# Shaping a nanobody against S100 calcium binding protein B

The target was S100 calcium binding protein B from Monotremata: MSDLEKAMITIIETFHNYSGREGDKFKLKKSELKELINNELSQFLGEIKEQETVDKVMDTLDADGDAQCDFQEFVVFISMITAACHEVREHE

The starting nanobody, numbered sequentially along its chain, was: QVQLQESGGGLVQPGGSLRLSCAASGRGFSLHSMGWFRQAPGKGREFVASIMAIGGITDYTDSVKGRFTISRDNAKNTMYLQMNNLKPEDTATYYCARGPGMLPTKREEDYDHWGQGTQVTVSS

The two are predicted to dock like this:
């Protein structure tokens, strides 16, 4: 398995480590999304300290309005972060 | 060294409009949320608006919702505040600030770099 494939598996496993806590739909609710960001993405995103920030992040990711983030929406979010990081590296 | 420079302030009549700009130097603009704060004479610095590093998520203090619009152009390393329907209570020195990560924050203490400020005066 290549390093790229290992990285993709890590993204998948990270999502399910947080979404699986309630155990049925494989979607992230707001509390799970907050924990994922604070535990796994805080170096890039900063730490979420306010409920309003969680609400706004979820609203942006949740295109269908069910107040949960599915895996596809999560991958789009990861892509956006990755693209921003890549842009900084190009100016080195 | 990150440096932030505000511009676009001035004197305007009530109901008027101004557009503030914040030009950033240095690296990594697209990795940081940005914010606008303001300080009236004799008052503490208060949150006005913030925006996510890659756009999309914005936040505003209640008194400016519907009147102010924050935006950014990462290609130009510049953030903006469009201020419409200005009121005398909007009179203040406006500061731009750079956040510690990509997500916006209302907390003044989270911001790690600050501009020098631009004066906005709304009076008849």
């Amino acid at each position: 398995m290549s390093d790229l494939e290992k990285a993709m598996i890590t993204i998948i496993e990270t999502f399910h480590n947080y979404s699986g806590r309630e155990g049925d739909k494989f979607k992230l609710k707001k509390s799970e999304l907050k924990e994922l960001i604070n535990n796994e993405l805080s170096q890039f995103l900063g730490e979420i300290k306010e409920q309003e920030t969680v609400d706004k992040v979820m609203d942006t990711l949740d295109a269908d309005g069910d107040a949960q983030c599915d895996f596809q929406e999560f991958v789009v979010f990861i892509s956006m972060i990755t693209a921003a990081c890549h842009e900084v590296r190009e100016h080195e | 060294q990150v440096q932030l420079q505000e511009s676009g302030g001035g004197l305007v009549q009530p109901g008027g409009s101004l557009r503030l700009s914040c030009a950033a130097s240095g690296r990594g603009f697209s990795l940081h949320s940005m914010g606008w704060f303001r300080q009236a004479p004799g008052k503490g610095r208060e949150f006005v608006a913030s925006i996510m590093a890659i756009g999309g998520i914005t936040d505003y203090t209640d008194s400016v919702k519907g009147r102010f619009t924050i935006s950014r152009d990462n290609a130009k390393n510049t953030m903006y505040l469009q201020m419409n329907n200005l009121k005398p209570e909007d009179t203040a020195t406006y500061y731009c600030a750079r956040g510690p990560g990509m997500l916006p924050t209302k907390r003044e203490e989270d911001y790690d770099h600050w501009g020098q400020g631009t004066q906005v005066t709304v009076s008849s």

All structures and outcomes were computed, so statements about binding describe predicted interface quality, with no experiment behind them.

## CDR3 and CDR1 at the interface

The first mutant combined Arg27 to Glu in CDR1, Asp59 to Tyr in CDR2, and Met102 to Asp and Pro104 to Val in CDR3, and it ranked worse than the start. Met102 had lain against target Leu45, Ile81 and Ala84, while Asp59 had formed a salt bridge with target Lys56. The mutant could not be placed reliably. A charge in that hydrophobic patch was a plausible cause, although the substitutions were not tested separately.

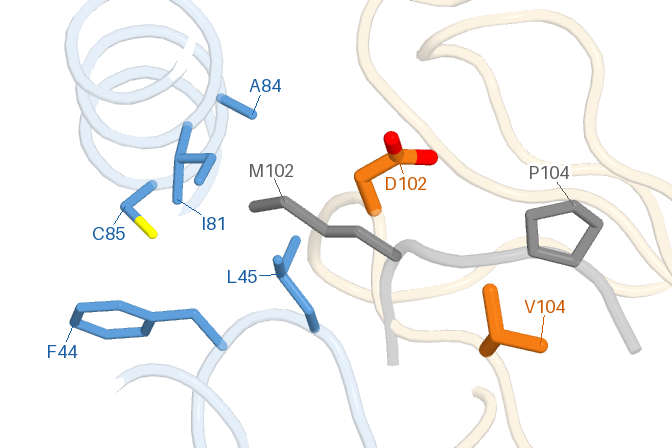
Met102 to Asp and Pro104 to Val near target Phe44, Leu45 and Ile81, with old side chains gray, new ones orange and target residues blue. Dashes in these pictures mark polar contacts in a single prediction; a bond that most other predictions lack is treated as absent in the text.

Gly28 to His, in CDR1, left predicted binding about the same. The glycine had only brushed target Val88, and the histidine's position was uncertain, so contacts explained little. The starting sequence remained the working design.

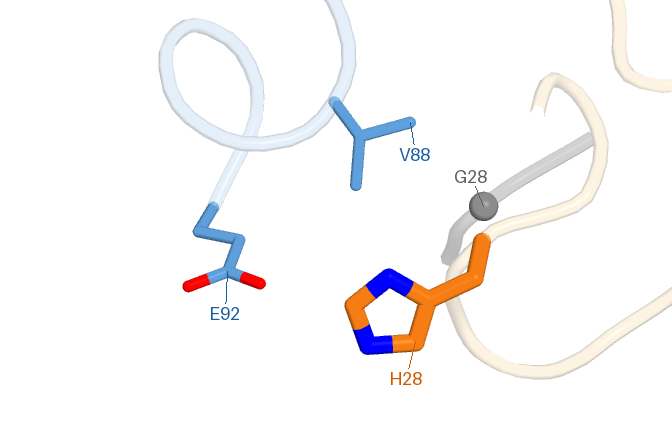
Gly28 to His beside target Val88 and Glu92.

Leu103 to Pro, in CDR3, was predicted to impair binding. The leucine had rested against target Leu45 and Ile48, and its backbone had hydrogen-bonded to that of Leu45. Proline lacks an amide hydrogen and restricts the backbone, which may have disturbed this pairing, but no dependable model was available to show it.

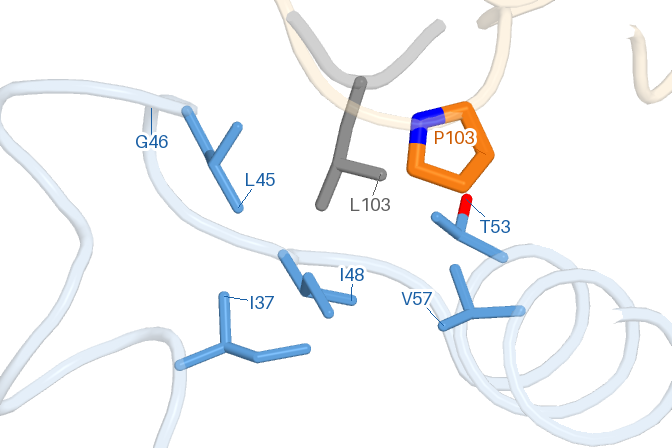
Leu103 to Pro among target Ile37, Leu45 and Ile48.

One position along, Pro104 to Ser gave a predicted gain and was carried forward. Where proline had grazed target Thr53, serine made a backbone hydrogen bond to it, and binder Leu103 also settled against that threonine. Removing the proline ring probably freed the backbone to make this bond. Elsewhere, binder Met52 and Ile54 reached target Val57 and Phe77, respectively, while binder Thr58 lost its bond to target Lys56.

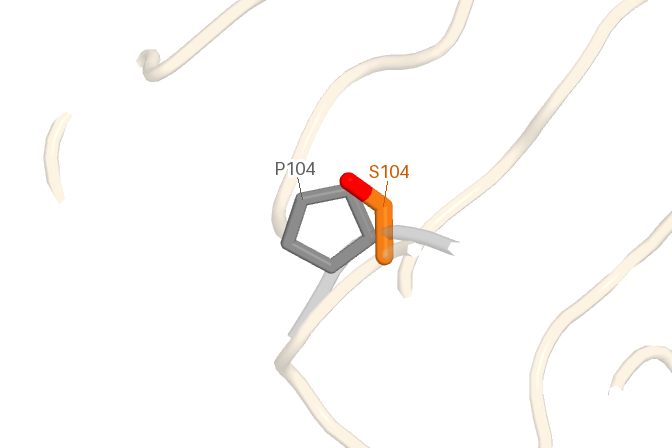
Pro104 to Ser, with no target residue near enough to be drawn.

Ile57 to Gly in CDR2, together with Met102 to Phe, Lys106 to Arg and Arg107 to Ser in CDR3, ranked far worse than the new working design. Ile57 had contacted target Lys56 and Thr60, and Lys106 had paired with target Glu52. No trustworthy pose emerged. A rigid ring may have fitted poorly where flexible Met102 had lain among target Phe44, Leu45 and Ile81, though any of the substitutions could have contributed.

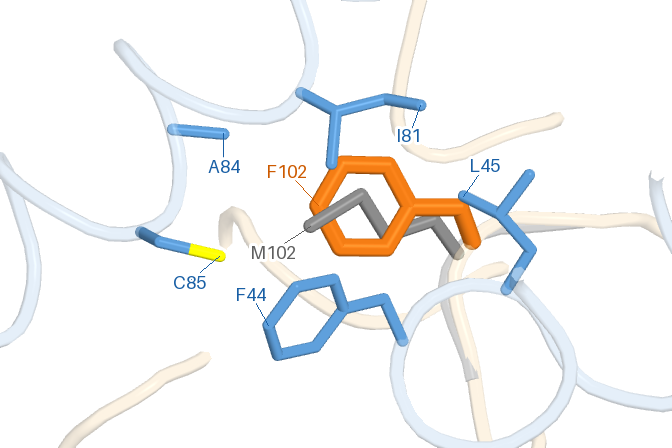
Met102 to Phe near target Phe44, Leu45, Ile81 and Ala84.

## CDR2 and the helix around target Thr60

With Ile57 to Thr alone, the ranking was essentially unchanged. Threonine kept the contact with target Lys56 and exchanged packing against target Thr60 for a hydrogen bond. The position evidently accepted a polar side chain, but the substitution was not kept.

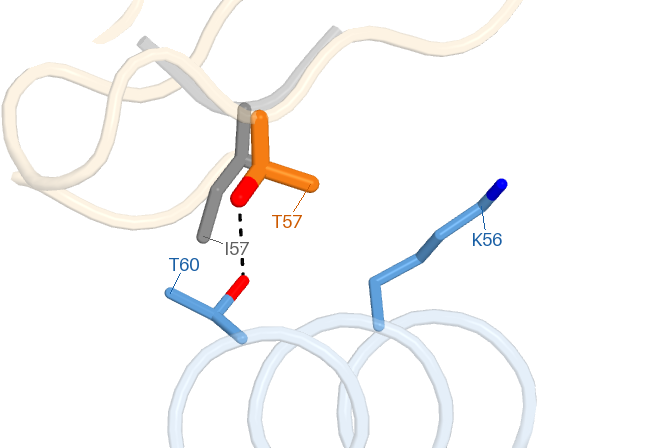
Ile57 to Thr beside target Lys56 and Thr60.

The mutant pairing Gly55 to Leu with Ile57 to Gln was predicted to bind better and became the working design. Gly55 had made no lasting contact, whereas leucine reached target Val57, Thr60 and Phe77. Gln57 hydrogen-bonded to target Thr60, and binder Ile54 drew back from target Phe77 and Met80. Since threonine had made a similar bond without benefit, the new hydrophobic packing was the likelier source of the gain, though Leu55 was never added alone.

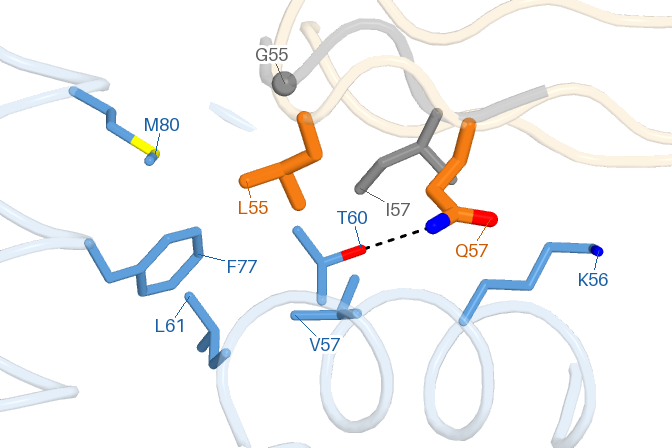
Gly55 to Leu and Ile57 to Gln near target Lys56, Val57, Thr60 and Phe77.

## CDR3 beside target Leu45 and Thr53

Leu103 to Gln produced a large predicted loss. By now the leucine sat among target Ile37, Leu45, Ile48, Thr53 and Val57, a mostly nonpolar pocket. Glutamine's placement was unresolved, but its amide would presumably have been a poor occupant of that pocket.

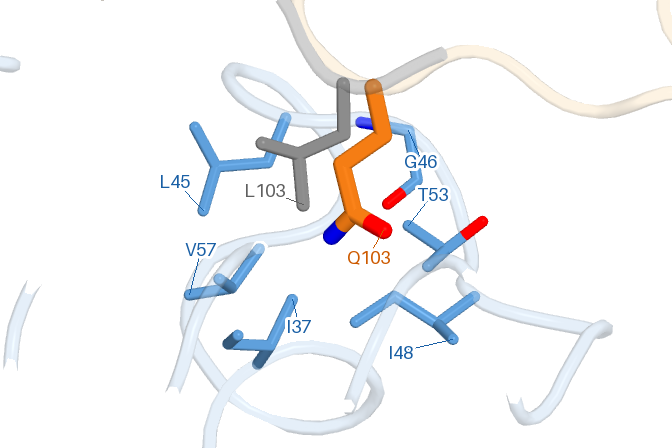
Leu103 to Gln, laid onto the earlier design's pose, among target Ile37, Leu45, Ile48 and Val57.

Ser30 to Val in CDR1 with Gly101 to Ile in CDR3 ranked far worse. Ser30 had lightly touched target Val88, and Gly101 had skimmed target Phe44, Leu45 and Gly46. The mutant gave no reliable complex. Glycine can matter by leaving room or allowing a tight turn, so a branched side chain at 101 was a reasonable suspect.

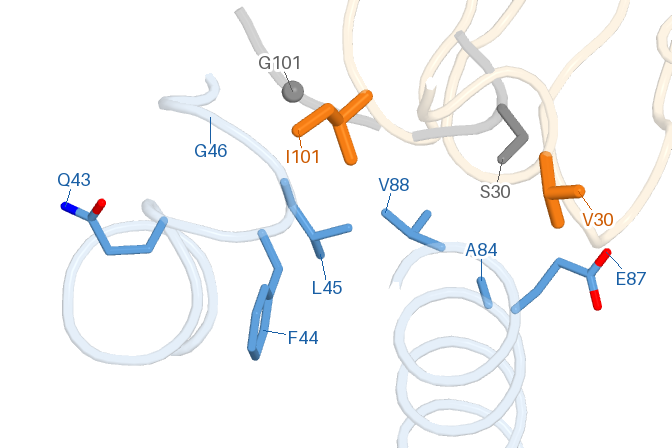
Gly101 to Ile and Ser30 to Val, with target Phe44, Leu45, Gly46 and Val88.

Gln57 to Ile and Ser104 to Val together were predicted to bind worse. Ile57 leaned on target Lys56 and Val57 but gave up the hydrogen bond to Thr60, and Val104 merely grazed target Thr53, without the backbone bond. Binder Leu55 also slipped off target Val57. New packing by binder Ile54 apparently did not make up the difference.

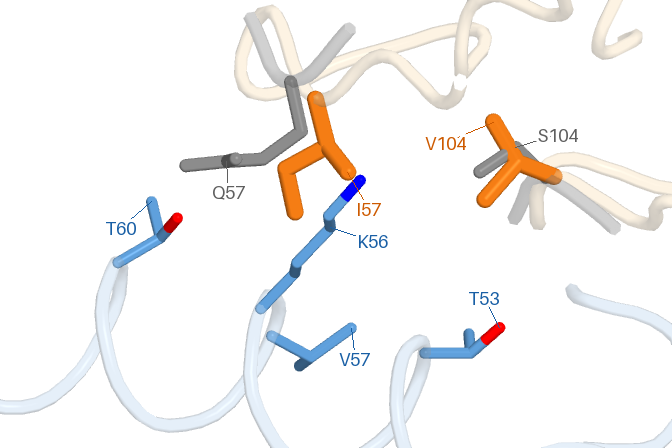
Gln57 to Ile and Ser104 to Val near target Thr53, Lys56, Val57 and Thr60.

Ser104 to Tyr with Asp110 to Phe, both in CDR3, brought a predicted loss. Tyrosine kept the backbone bond to target Thr53 and added packing and a hydrogen bond with target Lys56. Phe110 lay against target Lys49, but could not replace the aspartate's salt bridge to it. Losing that charge pair may have outweighed the added contacts.

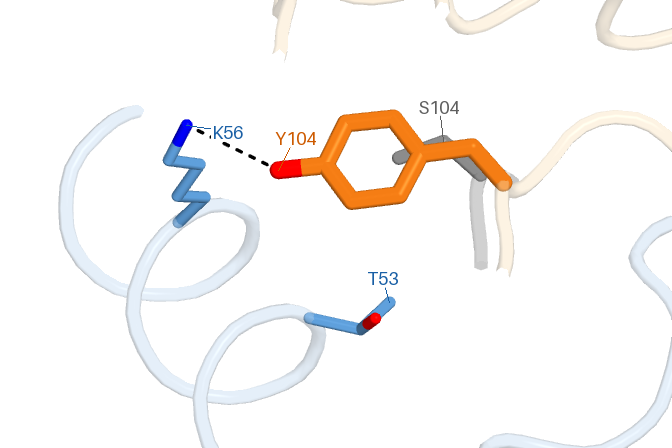
Ser104 to Tyr beside target Thr53 and Lys56.

## The target's C-terminal helix and the adjoining hydrophobic surface

Ser30 to Pro made no appreciable difference to the ranking and was not retained. Proline sat more fully against target Val88 than serine had, while binder Lys106 lost its packing against target Glu50. CDR1 seemed to tolerate a rigid residue here.

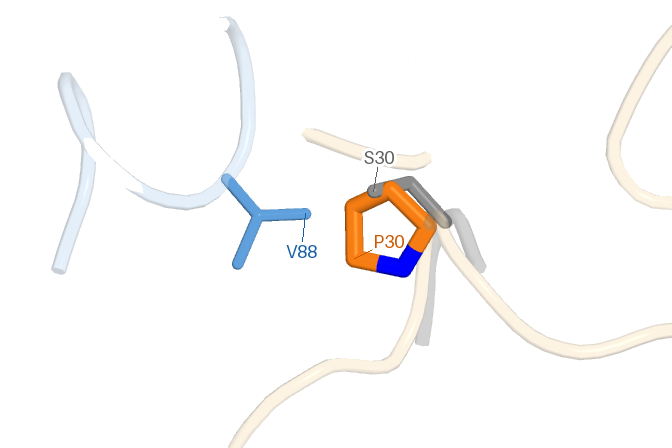
Ser30 to Pro beside target Val88.

Combining Ile54 to Leu, Leu55 to Gly and Gln57 to Ile in CDR2 with Ser104 to Asn was predicted to impair binding severely. Ile54 had made only glancing contacts, but the reversions at 55 and 57 removed the side chains that reached target Phe77 and bonded to target Thr60. Without a credible pose, their cost could not be separated from that of the other substitutions.

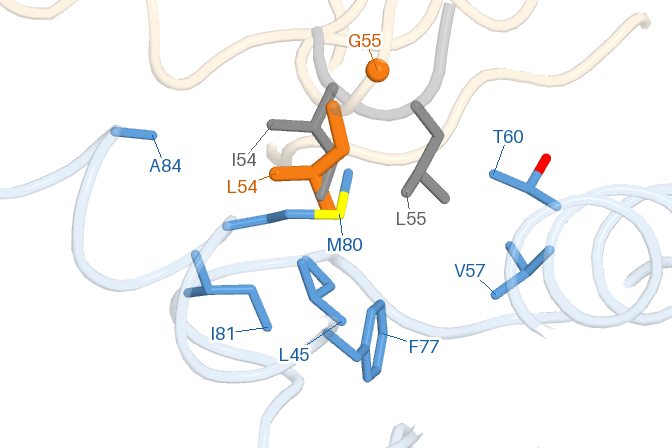
Ile54 to Leu and Leu55 to Gly near target Val57, Thr60, Phe77 and Met80.

A mutant carrying Gln57 to Ile, Gly101 to Ser, Met102 to Phe and Ser104 to Asn ranked far worse. In the working design, Met102 had engaged target Phe44 and Leu45 through both backbone and side chain. The new arrangement was uncertain, but extra bulk at 101 and 102 could have obstructed so close an approach.

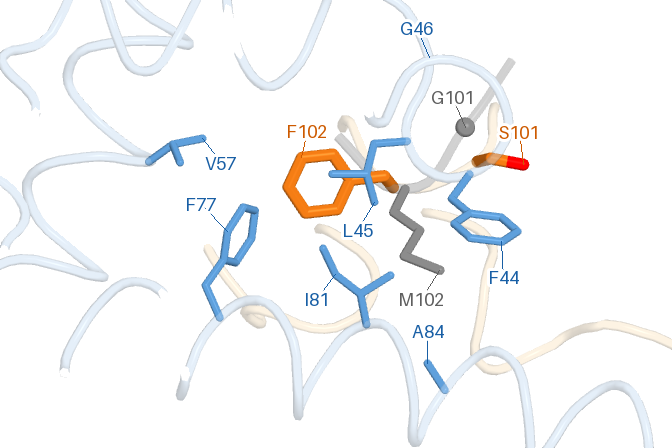
Met102 to Phe and Gly101 to Ser near target Phe44, Leu45, Gly46 and Ile81.

Gly28 to Leu with Leu103 to Ala led to a large predicted loss. Gly28 had been peripheral, near target Val88, and had accepted histidine earlier. Although the mutant could not be positioned with confidence, alanine was probably too short to fill the pocket lined by target Ile37, Leu45 and Ile48.

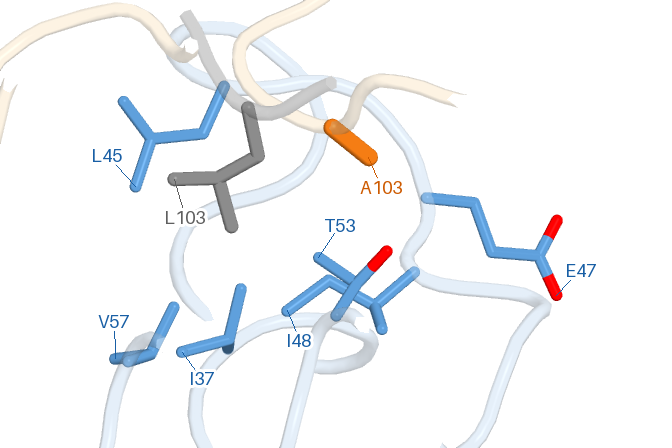
Leu103 to Ala among target Ile37, Leu45, Ile48 and Val57.

With Gly28 to Tyr, Gln57 to Met, Leu103 to Val and Arg107 to Asn, the nanobody was predicted to bind far worse. Gln57 had bonded to target Thr60, and Arg107 had lain along target Lys49 and Glu50. Valine is hydrophobic but has less reach than leucine, so it may have underfilled the same pocket. No reliable structure tested that idea.

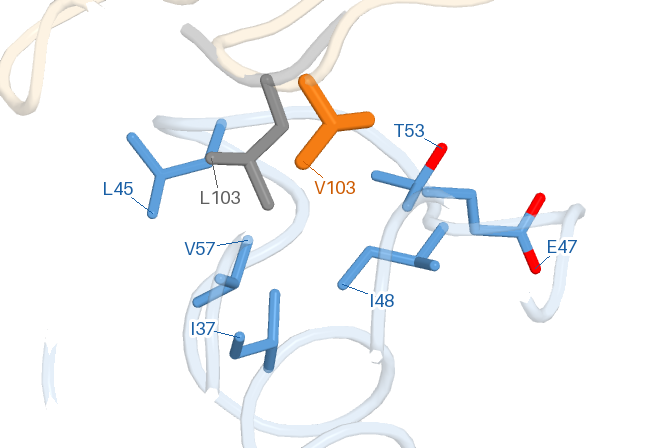
Leu103 to Val among target Ile37, Leu45, Ile48 and Thr53.

Arg27 to Leu and Gly101 to Val together ranked far worse. Arg27 had had only marginal contact with target Glu92, and the mutant had no well-defined pose. Serine, valine and isoleucine at 101 had now all accompanied large predicted losses, suggesting little room beside target Phe44 to Gly46, although each came with other substitutions.

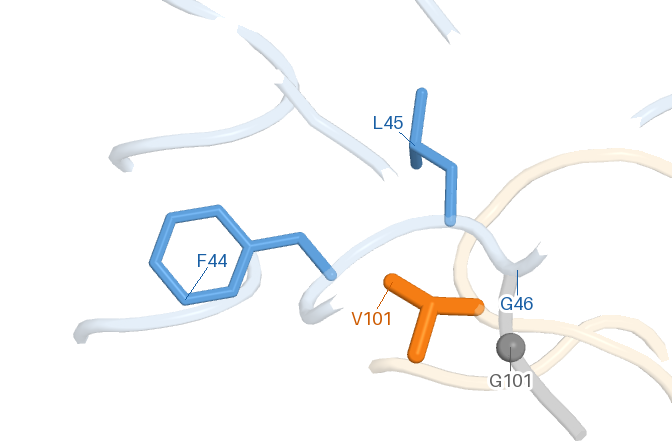
Gly101 to Val beside target Phe44, Leu45 and Gly46.

Leu31 to Ile in CDR1, joined by Gln57 to Thr, Thr58 to Ser and Ser104 to Arg, gave a large predicted loss. Leu31 had covered target Ala84, Cys85 and Val88, while Thr58 and Ser104 had made backbone bonds to target Lys56 and Thr53. Altered branching at 31 or a positive charge near target Lys56 might have been responsible, but the model was too uncertain to say.

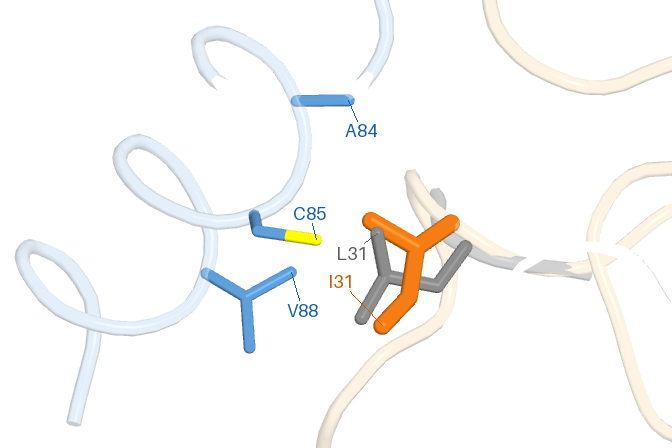
Leu31 to Ile beside target Ala84, Cys85 and Val88.

Arg27 to Phe, Ser30 to Pro, Leu103 to Gln and Ser104 to Val together were predicted to improve binding, and all were kept. Phe27 made no persistent contact, while Pro30 lay against target Ala84, Glu87 and Val88. Gln103 gave up leucine's pocket and its backbone bond to target Leu45, lying instead along target Ile48, Lys49 and Glu50 and hydrogen-bonding to the backbone of the latter two. Val104 rested on target Thr53 and retained the backbone bond.

Earlier, Gln103 alone had ranked far worse, Val104 had been part of a predicted loss, and Pro30 had been neutral. The combination apparently let the loops settle differently, giving glutamine polar partners, so no single substitution could take the credit.

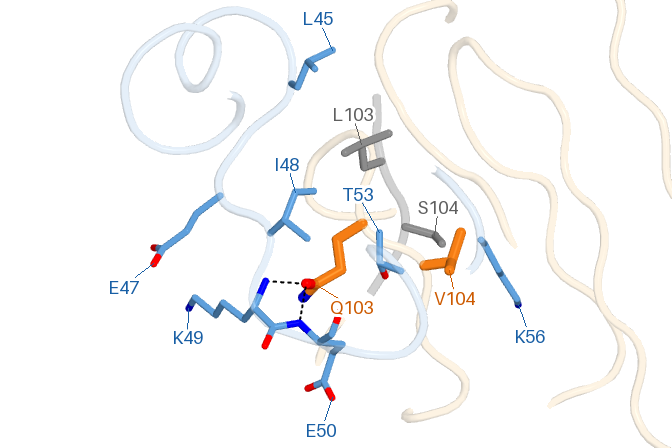
Leu103 to Gln and Ser104 to Val near target Ile48, Lys49, Glu50 and Thr53.

## The interface as a whole

That mutant was the best design overall, differing from the start by Phe27, Pro30, Leu55, Gln57, Gln103 and Val104. It ranked far better than the starting nanobody, and its interface was predicted with moderate confidence.

Its sequence was: QVQLQESGGGLVQPGGSLRLSCAASGFGFPLHSMGWFRQAPGKGREFVASIMAILGQTDYTDSVKGRFTISRDNAKNTMYLQMNNLKPEDTATYYCARGPGMQVTKREEDYDHWGQGTQVTVSS

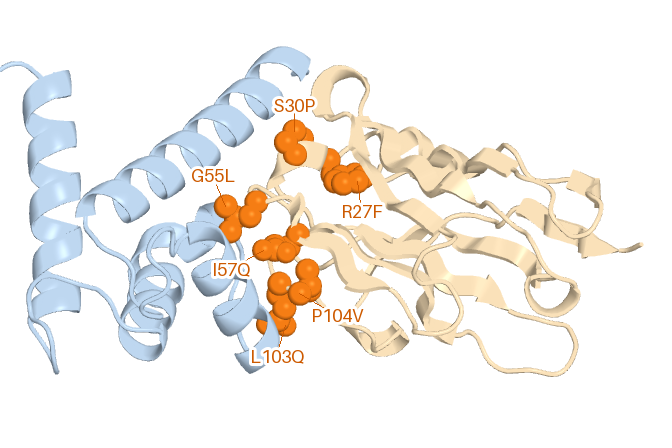
The final complex, with the target pale blue, the binder pale orange and side chains that differ from the start as orange spheres.

The predictions favored a hydrophobic center built from aliphatic side chains. Binder Ile54, Leu55 and Met102 converged on target Phe77 and between them covered target Leu45, Val57, Met80 and Ile81, while binder Pro30 and Leu31 covered the helix around target Ala84 and Val88. Hydrogen bonds bordered this center, from binder Gln57 to target Thr60, from the backbone at binder position 104 to target Thr53, and from framework Asn74 and Ala75 to target Glu87 and His91. Binder Asp59 and Arg107 formed salt bridges with target Lys56 and Glu50.

Binder position 103 was best served by pocket-filling leucine or, only with its accompanying substitutions, by glutamine bonded to the target backbone. The predictions disfavored proline at 103 or 104. On the weaker evidence of combined substitutions, they also argued against shortening residue 103, replacing Gly101, or putting a charged or aromatic side chain at 102.